Reshaping a minibinder against L-rhamnose mutarotase

This site on L-rhamnose mutarotase from a Chloroflexota bacterium poses a problem of mixed chemistry. Leucine and tryptophan side chains lie among arginines and glutamates, so a binder must cover greasy patches while accommodating charges of both signs.

Target sequence: MKTYAQTINLQNDPDRIARYKLEHTRVWPEVLAQIKTIGIQQMKIWQVGNQLFMYLETDDDFDLKRDFGRVREDPRSVEWNRWMAEEFQERSPFATGDDWWAPMELAFDLKGALGEPTH

Starting binder, 73 residues: QSKSEIFMSKLSKEDRKIVRKAAKEAKKAAKKKGKGNNPVEAYYLLYERLEEQGLDGFTPEESEGLYEYVKSN

This is the structural model for those sequences.
Amino acid sequence: MKTYAQTINLQNDPDRIARYKLEHTRVWPEVLAQIKTIGIQQMKIWQVGNQLFMYLETDDDFDLKRDFGRVREDPRSVEWNRWMAEEFQERSPFATGDDWWAPMELAFDLKGALGEPTH
Amino acid sequence: QSKSEIFMSKLSKEDRKIVRKAAKEAKKAAKKKGKGNNPVEAYYLLYERLEEQGLDGFTPEESEGLYEYVKSN
Repeated sequence: MKTYAQTINLQNDPDRIARYKLEHTRVWPEVLAQIKTIGIQQMKIWQVGNQLFMYLETDDDFDLKRDFGRVREDPRSVEWNRWMAEEFQERSPFATGDDWWAPMELAFDLKGALGEPTH
Repeated sequence: QSKSEIFMSKLSKEDRKIVRKAAKEAKKAAKKKGKGNNPVEAYYLLYERLEEQGLDGFTPEESEGLYEYVKSN
């Protein structure tokens, strides 16, 4: 199992922030299915103000830069992601290619600092 | 034409009546829950009421129209 983090800002409007969170209580089944299909086991999105943080747990052979774009192989997921992008998000200035979320670098790992073997 | 006008214009006469009634009820219910108008809560309650009546599967454009409708009406 591998872990990843991504970040993006929402448009800084209280109603859009609240609507974004509401829409994620009824994510389309096709979107949920495609996330699992590409090798993501867990996805959590946290919010403070207009800032979002996404945490991922993935299959061992998953690579974020290589594989995350495979969500676009499902037409409903393309439609969902475009909706979220255009109506709610601000594209991160650190995003590359067609991505709107910025991948984050691991800055600290407690288990690594303690010399513990982990997977 | 606004997103709400486009949305409403594409509905059957029957479905427009359902949406108008559900939106009125949702706004009233949302108002009781919070301080004054809460368009996001009203939108949530509207969506639930429409699902109960078999109106679901809205596209992004339809969802934006629905939100704009309940916010403005």

The starting binder's helix 3 lies along target residues from Asp15 to Arg26, while its helix 4 meets target Arg19, Trp28, Glu79, Trp83 and Glu87. Each design makes replacements in the incumbent, the best binder so far. All structures and binding changes here are computed, and none has been checked by measurement.

1. Versus the incumbent, Y47R with T59S is predicted to bind far worse. Binder Tyr47, in helix 3, rests against target Arg26, and loop residue Thr59 grazes target Glu79. The variant has no reliable pose, but an arginine facing Arg26 may be repelled.

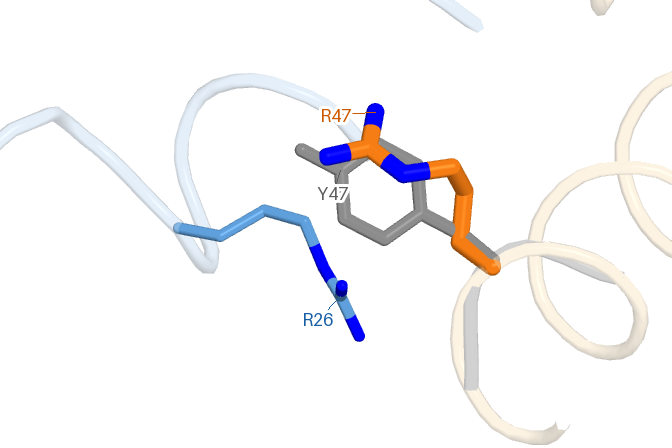
Y47R near target Arg26, overlaid on the incumbent's pose, with the old side chain gray, the new orange and target residues blue. Only one of the repeated predictions is pictured each time, with dashes for its possible hydrogen bonds; the text counts only contacts that most of the models share.

2. V40K with P60F seems to hurt predicted binding badly, leaving no dependable pose. Binder Val40 nestles against target Asp15, Ala18 and Arg19, and Pro60, in helix 4, against target Trp28, Glu79 and Trp83. Longer or bulkier side chains may not fit these spots.

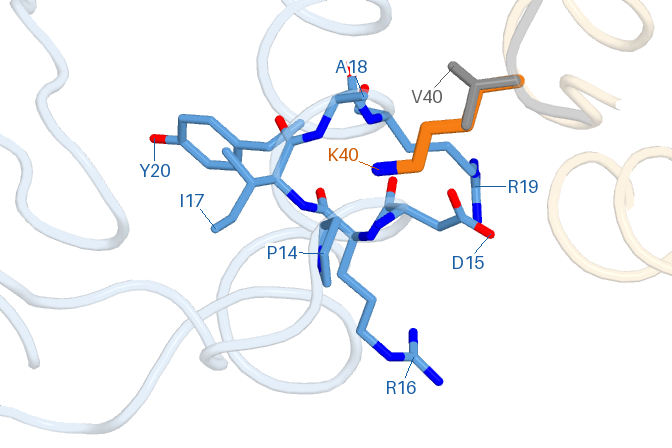
V40K overlaid on the incumbent's pose, near target Asp15, Ala18 and Arg19.

3. In the E48M, E64G variant, the modelled interaction is greatly weakened, and the binder cannot be placed with confidence. Its Glu48 has no lasting target contact, whereas Glu64, in helix 4, forms a salt bridge with target Arg19 and a hydrogen bond with Trp83. Glycine offers neither and tends to loosen helices, making it the likelier cause.

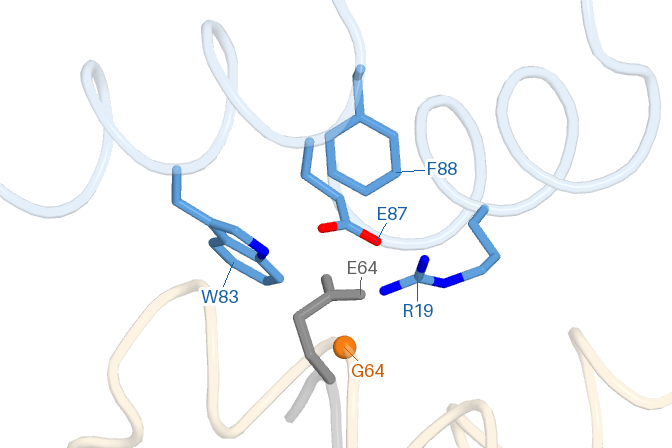
E64G with target Arg19, Trp83, Glu87 and Phe88.

4. Were the binder to take on L46F and P60S, predicted binding would stay about the same. Its position 46 stays clear of the target. Ser60 gives up proline's contact with target Trp28 but adds hydrogen bonds to Glu79, one through the backbone, plausibly an even trade. The incumbent stands.

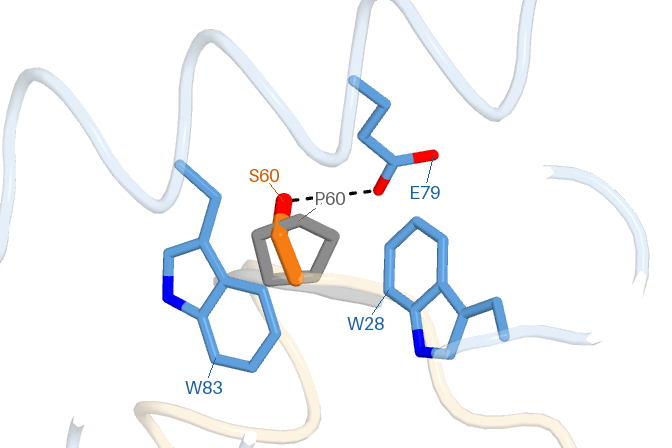
P60S with target Trp28, Glu79 and Trp83.

5. If Y47W and T59K are introduced, the computed verdict is severe impairment. The larger indole might crowd target Arg26, where the binder's tyrosine sits, but without a trustworthy pose its effect cannot be separated from the lysine's.

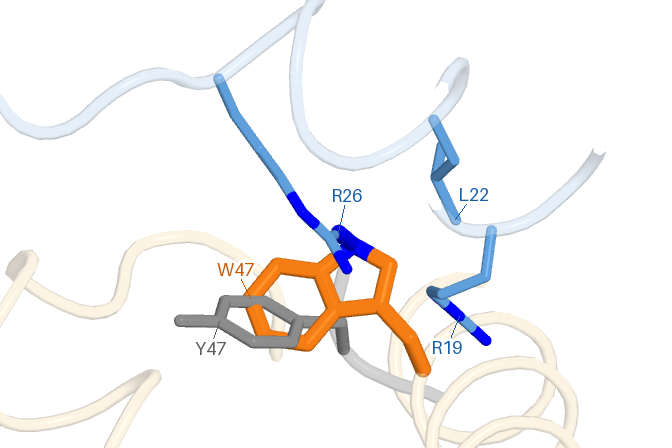
Y47W with target Arg19, Leu22 and Arg26.

6. According to the structural model, Y44K with E51D increases binding. In binder helix 3, Lys44 lies against target Leu22 as tyrosine did, presumably through its hydrocarbon stem, while Asp51 loses glutamate's faint contact with target Arg26. Binder Tyr47 gains packing on Leu22, and Tyr43 loses packing on target Glu23. These shifts do not clearly explain the gain. Both replacements enter the incumbent.

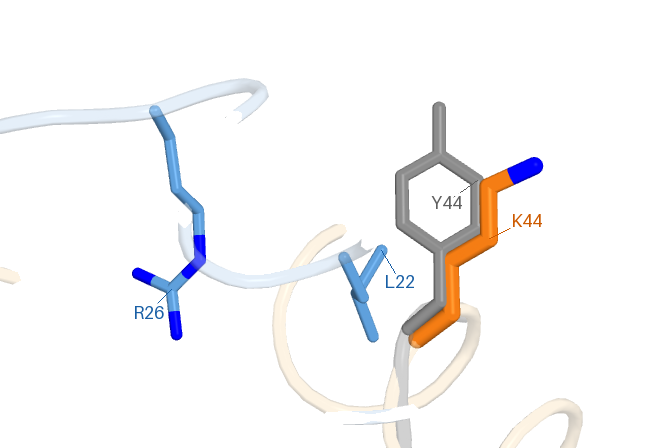
Y44K with target Leu22 and Arg26.

7. Against the new incumbent, T59S with P60A is predicted to bind better. Binder Ser59 only brushes the target. Ala60 loses contact with target Trp28 but keeps Glu79 and Trp83, adding a backbone hydrogen bond to Glu79, which suits an amide NH that proline lacks. Binder Glu61 also no longer sits close to Glu79, possibly easing repulsion. Both replacements are kept, and serine's tolerance here points to Y47R as the trouble in design 1.

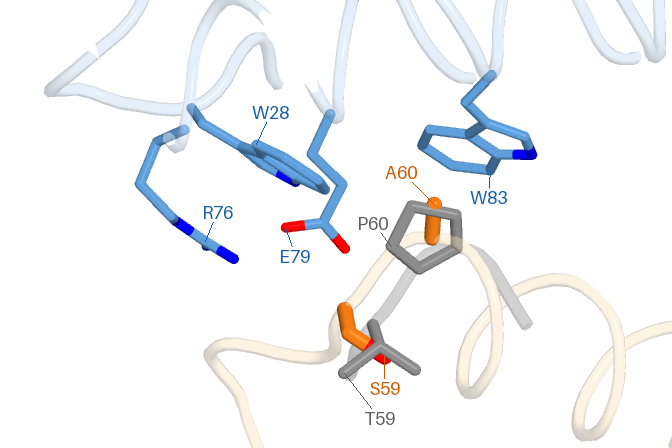
P60A and T59S with target Trp28, Arg76, Glu79 and Trp83.

8. The P39F, K44E change seems to hurt predicted binding. Binder position 39 still skims target Asp15, and position 44 still meets target Leu22. The contacts reveal no cause, although a negative charge may suit position 44 less well.

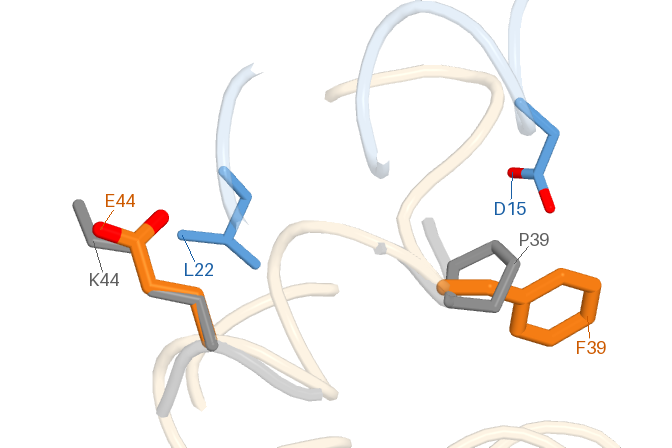
K44E and P39F with target Asp15 and Leu22.

9. In the K3R, E64Y variant, the computed interaction is much weaker. In binder helix 1, Arg3 fails to keep lysine's salt bridge to target Glu87. Binder Tyr64 still touches Glu87 but loses target Arg19 and Trp83. Losing two salt bridges and a hydrogen bond probably outweighs any relief from removing one carboxylate near another.

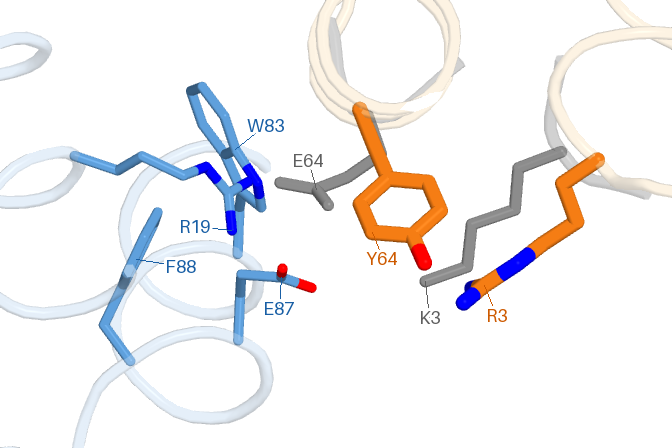
E64Y and K3R with target Arg19, Trp83, Glu87 and Phe88.

10. Adopting Y43W and F58Y would bring a large loss of predicted binding. Binder Trp43 still covers target Leu22 and Glu23 but lacks tyrosine's hydrogen bonds to Glu23 and Arg26, suggesting that the hydroxyl matters. Loop position 58 remains peripheral. Binder Val40 loses target Asp15 and Arg19, and a new salt bridge from binder Asp51 to Arg26 does not compensate.

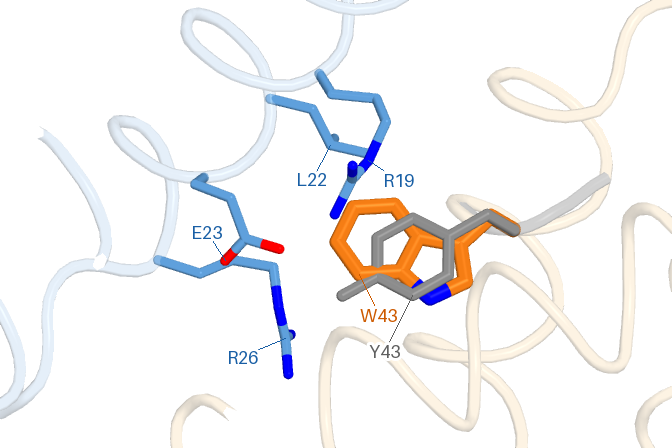
Y43W with target Arg19, Leu22, Glu23 and Arg26.

11. With K44I and E64Q, the computed verdict is heavy impairment, and no convincing pose emerges. Glutamine has nearly glutamate's shape but cannot form the salt bridge to target Arg19, so charge may be what counts. Branched isoleucine beside target Leu22 could also contribute.

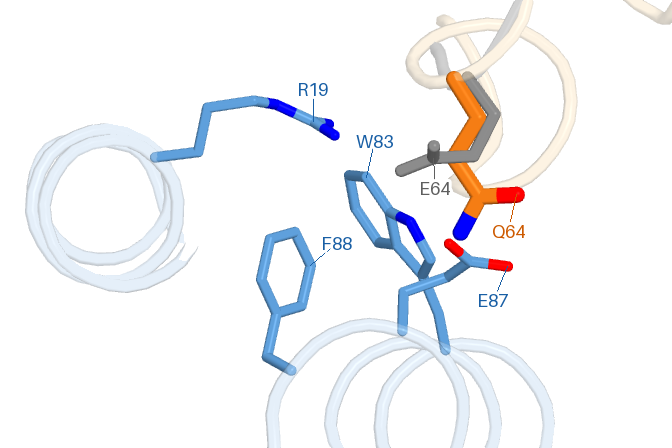
E64Q overlaid on the incumbent's pose, with target Arg19, Trp83, Glu87 and Phe88.

12. The model indicates that Y47Q with S59R increases binding. Where serine hardly reached the target, binder Arg59 lies on target Trp28 and forms a salt bridge with Glu30, despite the like charge of nearby Arg76. Arginine suits such a spot, since its flat, charged tip can meet both rings and carboxylates. Binder Gln47 keeps contact with target Arg26, which gains a salt bridge from binder Asp51. Either replacement may contribute, and both join the incumbent.

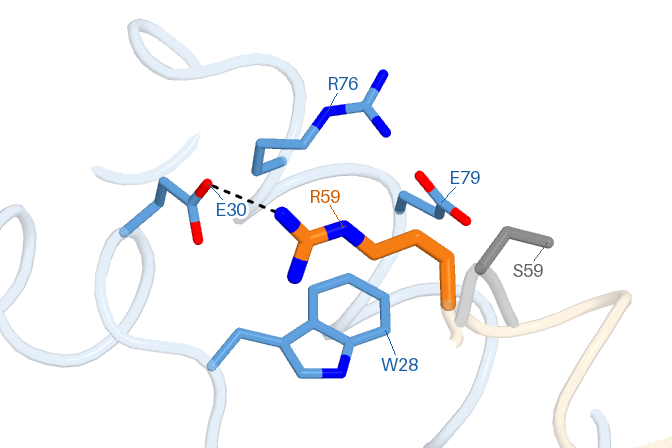
S59R with target Trp28, Glu30, Arg76 and Glu79.

13. Relative to this incumbent, P39L with F58V is predicted to bind far worse, with no reliable pose. Binder Pro39 and Phe58 merely graze target Asp15 and Trp28, respectively, so contacts explain little. They may instead support the binder's own shape.

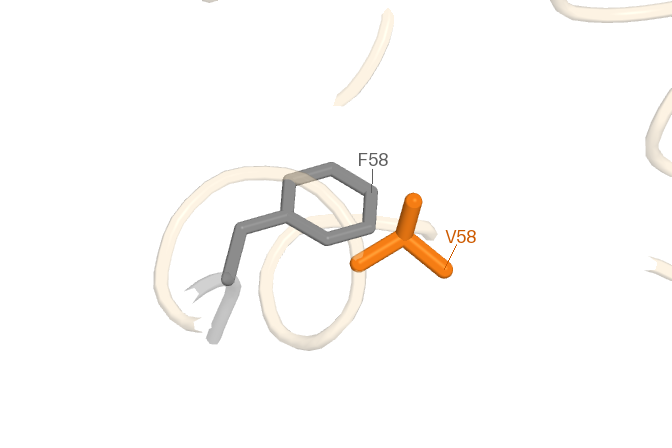
F58V overlaid on the incumbent's pose, with no target residue close enough to draw.

14. A60S with E64V appears to hurt modelled binding. Binder Ser60 touches target Trp28 and still hydrogen-bonds to Glu79, though no longer through the backbone. Val64 loses target Arg19 and Trp83, and binder Lys3 loses its salt bridge to target Glu87. Since serine seemed harmless in design 4, valine is the stronger suspect.

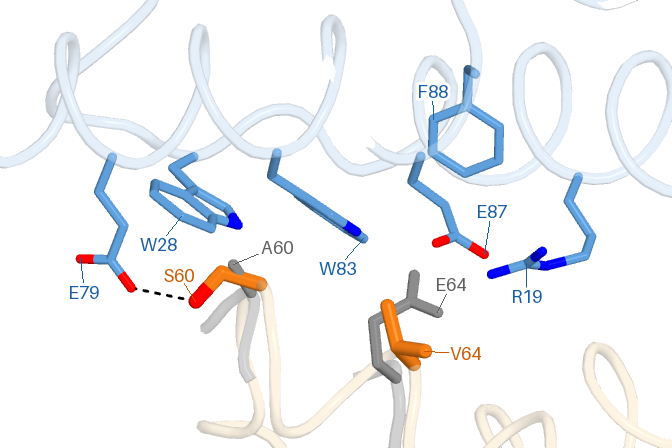
A60S and E64V with target Arg19, Trp28, Glu79, Trp83 and Glu87.

15. In the S63I, E64S variant, the predicted interaction is drastically weakened and the pose uncertain. Binder Ser63 sits against target Trp83, where isoleucine may be too large, while serine at 64 is uncharged and probably too short to reach target Arg19.

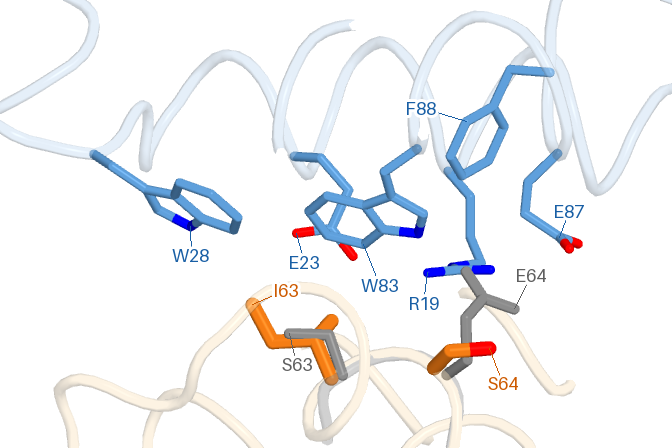
E64S and S63I overlaid on the incumbent's pose, near target Arg19, Trp83 and Glu87.

16. Were the binder to acquire Q47F and R59T, the expected result would be a loss of binding. Its Phe47 still meets target Arg26, but its Asp51 loses the salt bridge there. Thr59 gives up arginine's packing on target Trp28 and salt bridge to Glu30. This undoes the contacts gained in design 12, supporting their value.

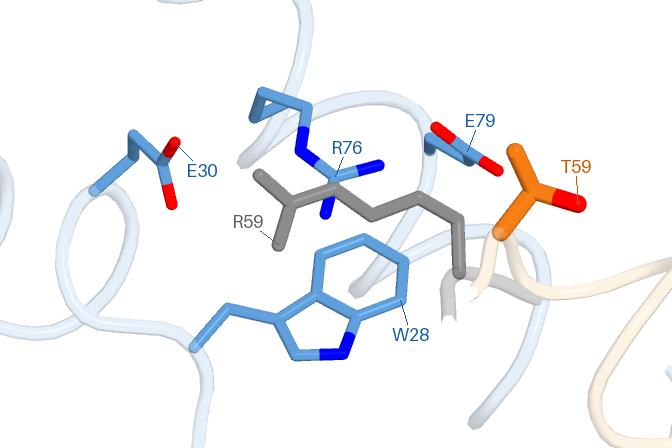
R59T with target Trp28, Glu30, Arg76 and Glu79.

17. If R59L and A60V are introduced, predicted binding is sharply impaired and no credible pose remains. Leucine cannot pair with target Glu30, and branched valine may crowd target Glu79 and Trp83 where alanine fits.

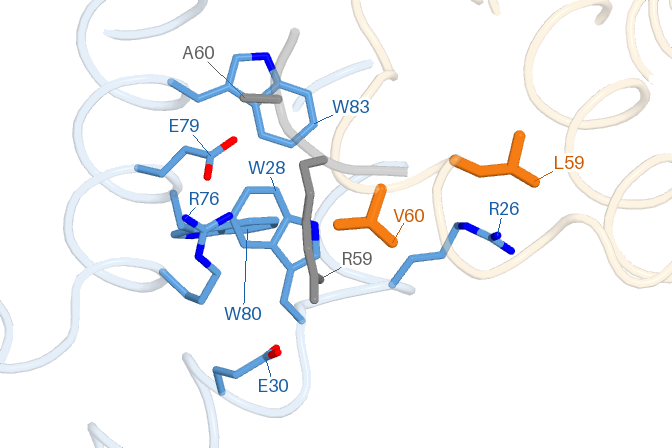
R59L and A60V overlaid on the incumbent's pose, near target Trp28, Glu30, Glu79 and Trp83.

The best binder overall is design 12, carrying Y44K, Y47Q, E51D, T59R and P60A. It is predicted to bind far better than the starting binder, with a confidently modelled interface.

Final binder: QSKSEIFMSKLSKEDRKIVRKAAKEAKKAAKKKGKGNNPVEAYKLLQERLDEQGLDGFRAEESEGLYEYVKSN

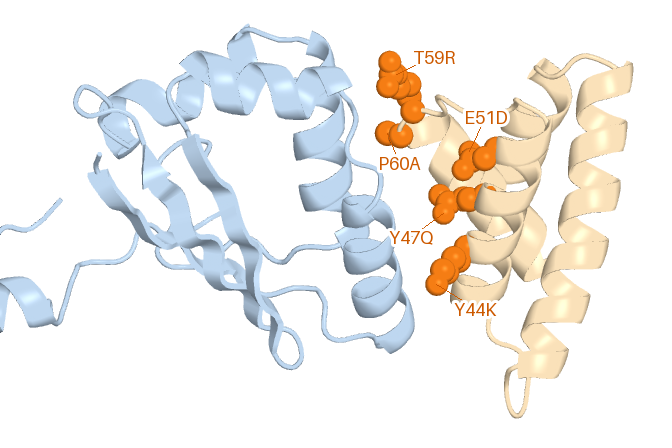
The final complex, with the target pale blue, the binder pale orange and side chains that differ from the start as orange spheres.

Because replacements came in pairs, preferences at single positions are inferences. Along binder helix 3, the predictions favor compact Val40 against target Asp15, Ala18 and Arg19, Tyr43 with its hydroxyl on target Glu23, and Lys44 over target Leu22. Neutral Gln47 and acidic Asp51 together suit target Arg26.

In the binder's loop and helix 4, they favor Arg59 spanning target Trp28 and Glu30, a small residue at 60 offering its backbone NH to target Glu79, and small Ser63 beside target Trp83. The most consistent preference is for binder Glu64, linking target Arg19 and Trp83, since every design replacing it fares worse in prediction. Binder Tyr67 on Arg19 and Lys3 paired with target Glu87 complete the interface.

The predictions discourage losing the charge at binder position 64, adding bulk at 40, 43, 60 or 63, and placing arginine or tryptophan at 47. They also caution against treating binder Pro39 and Phe58 as free to change simply because they make so little contact.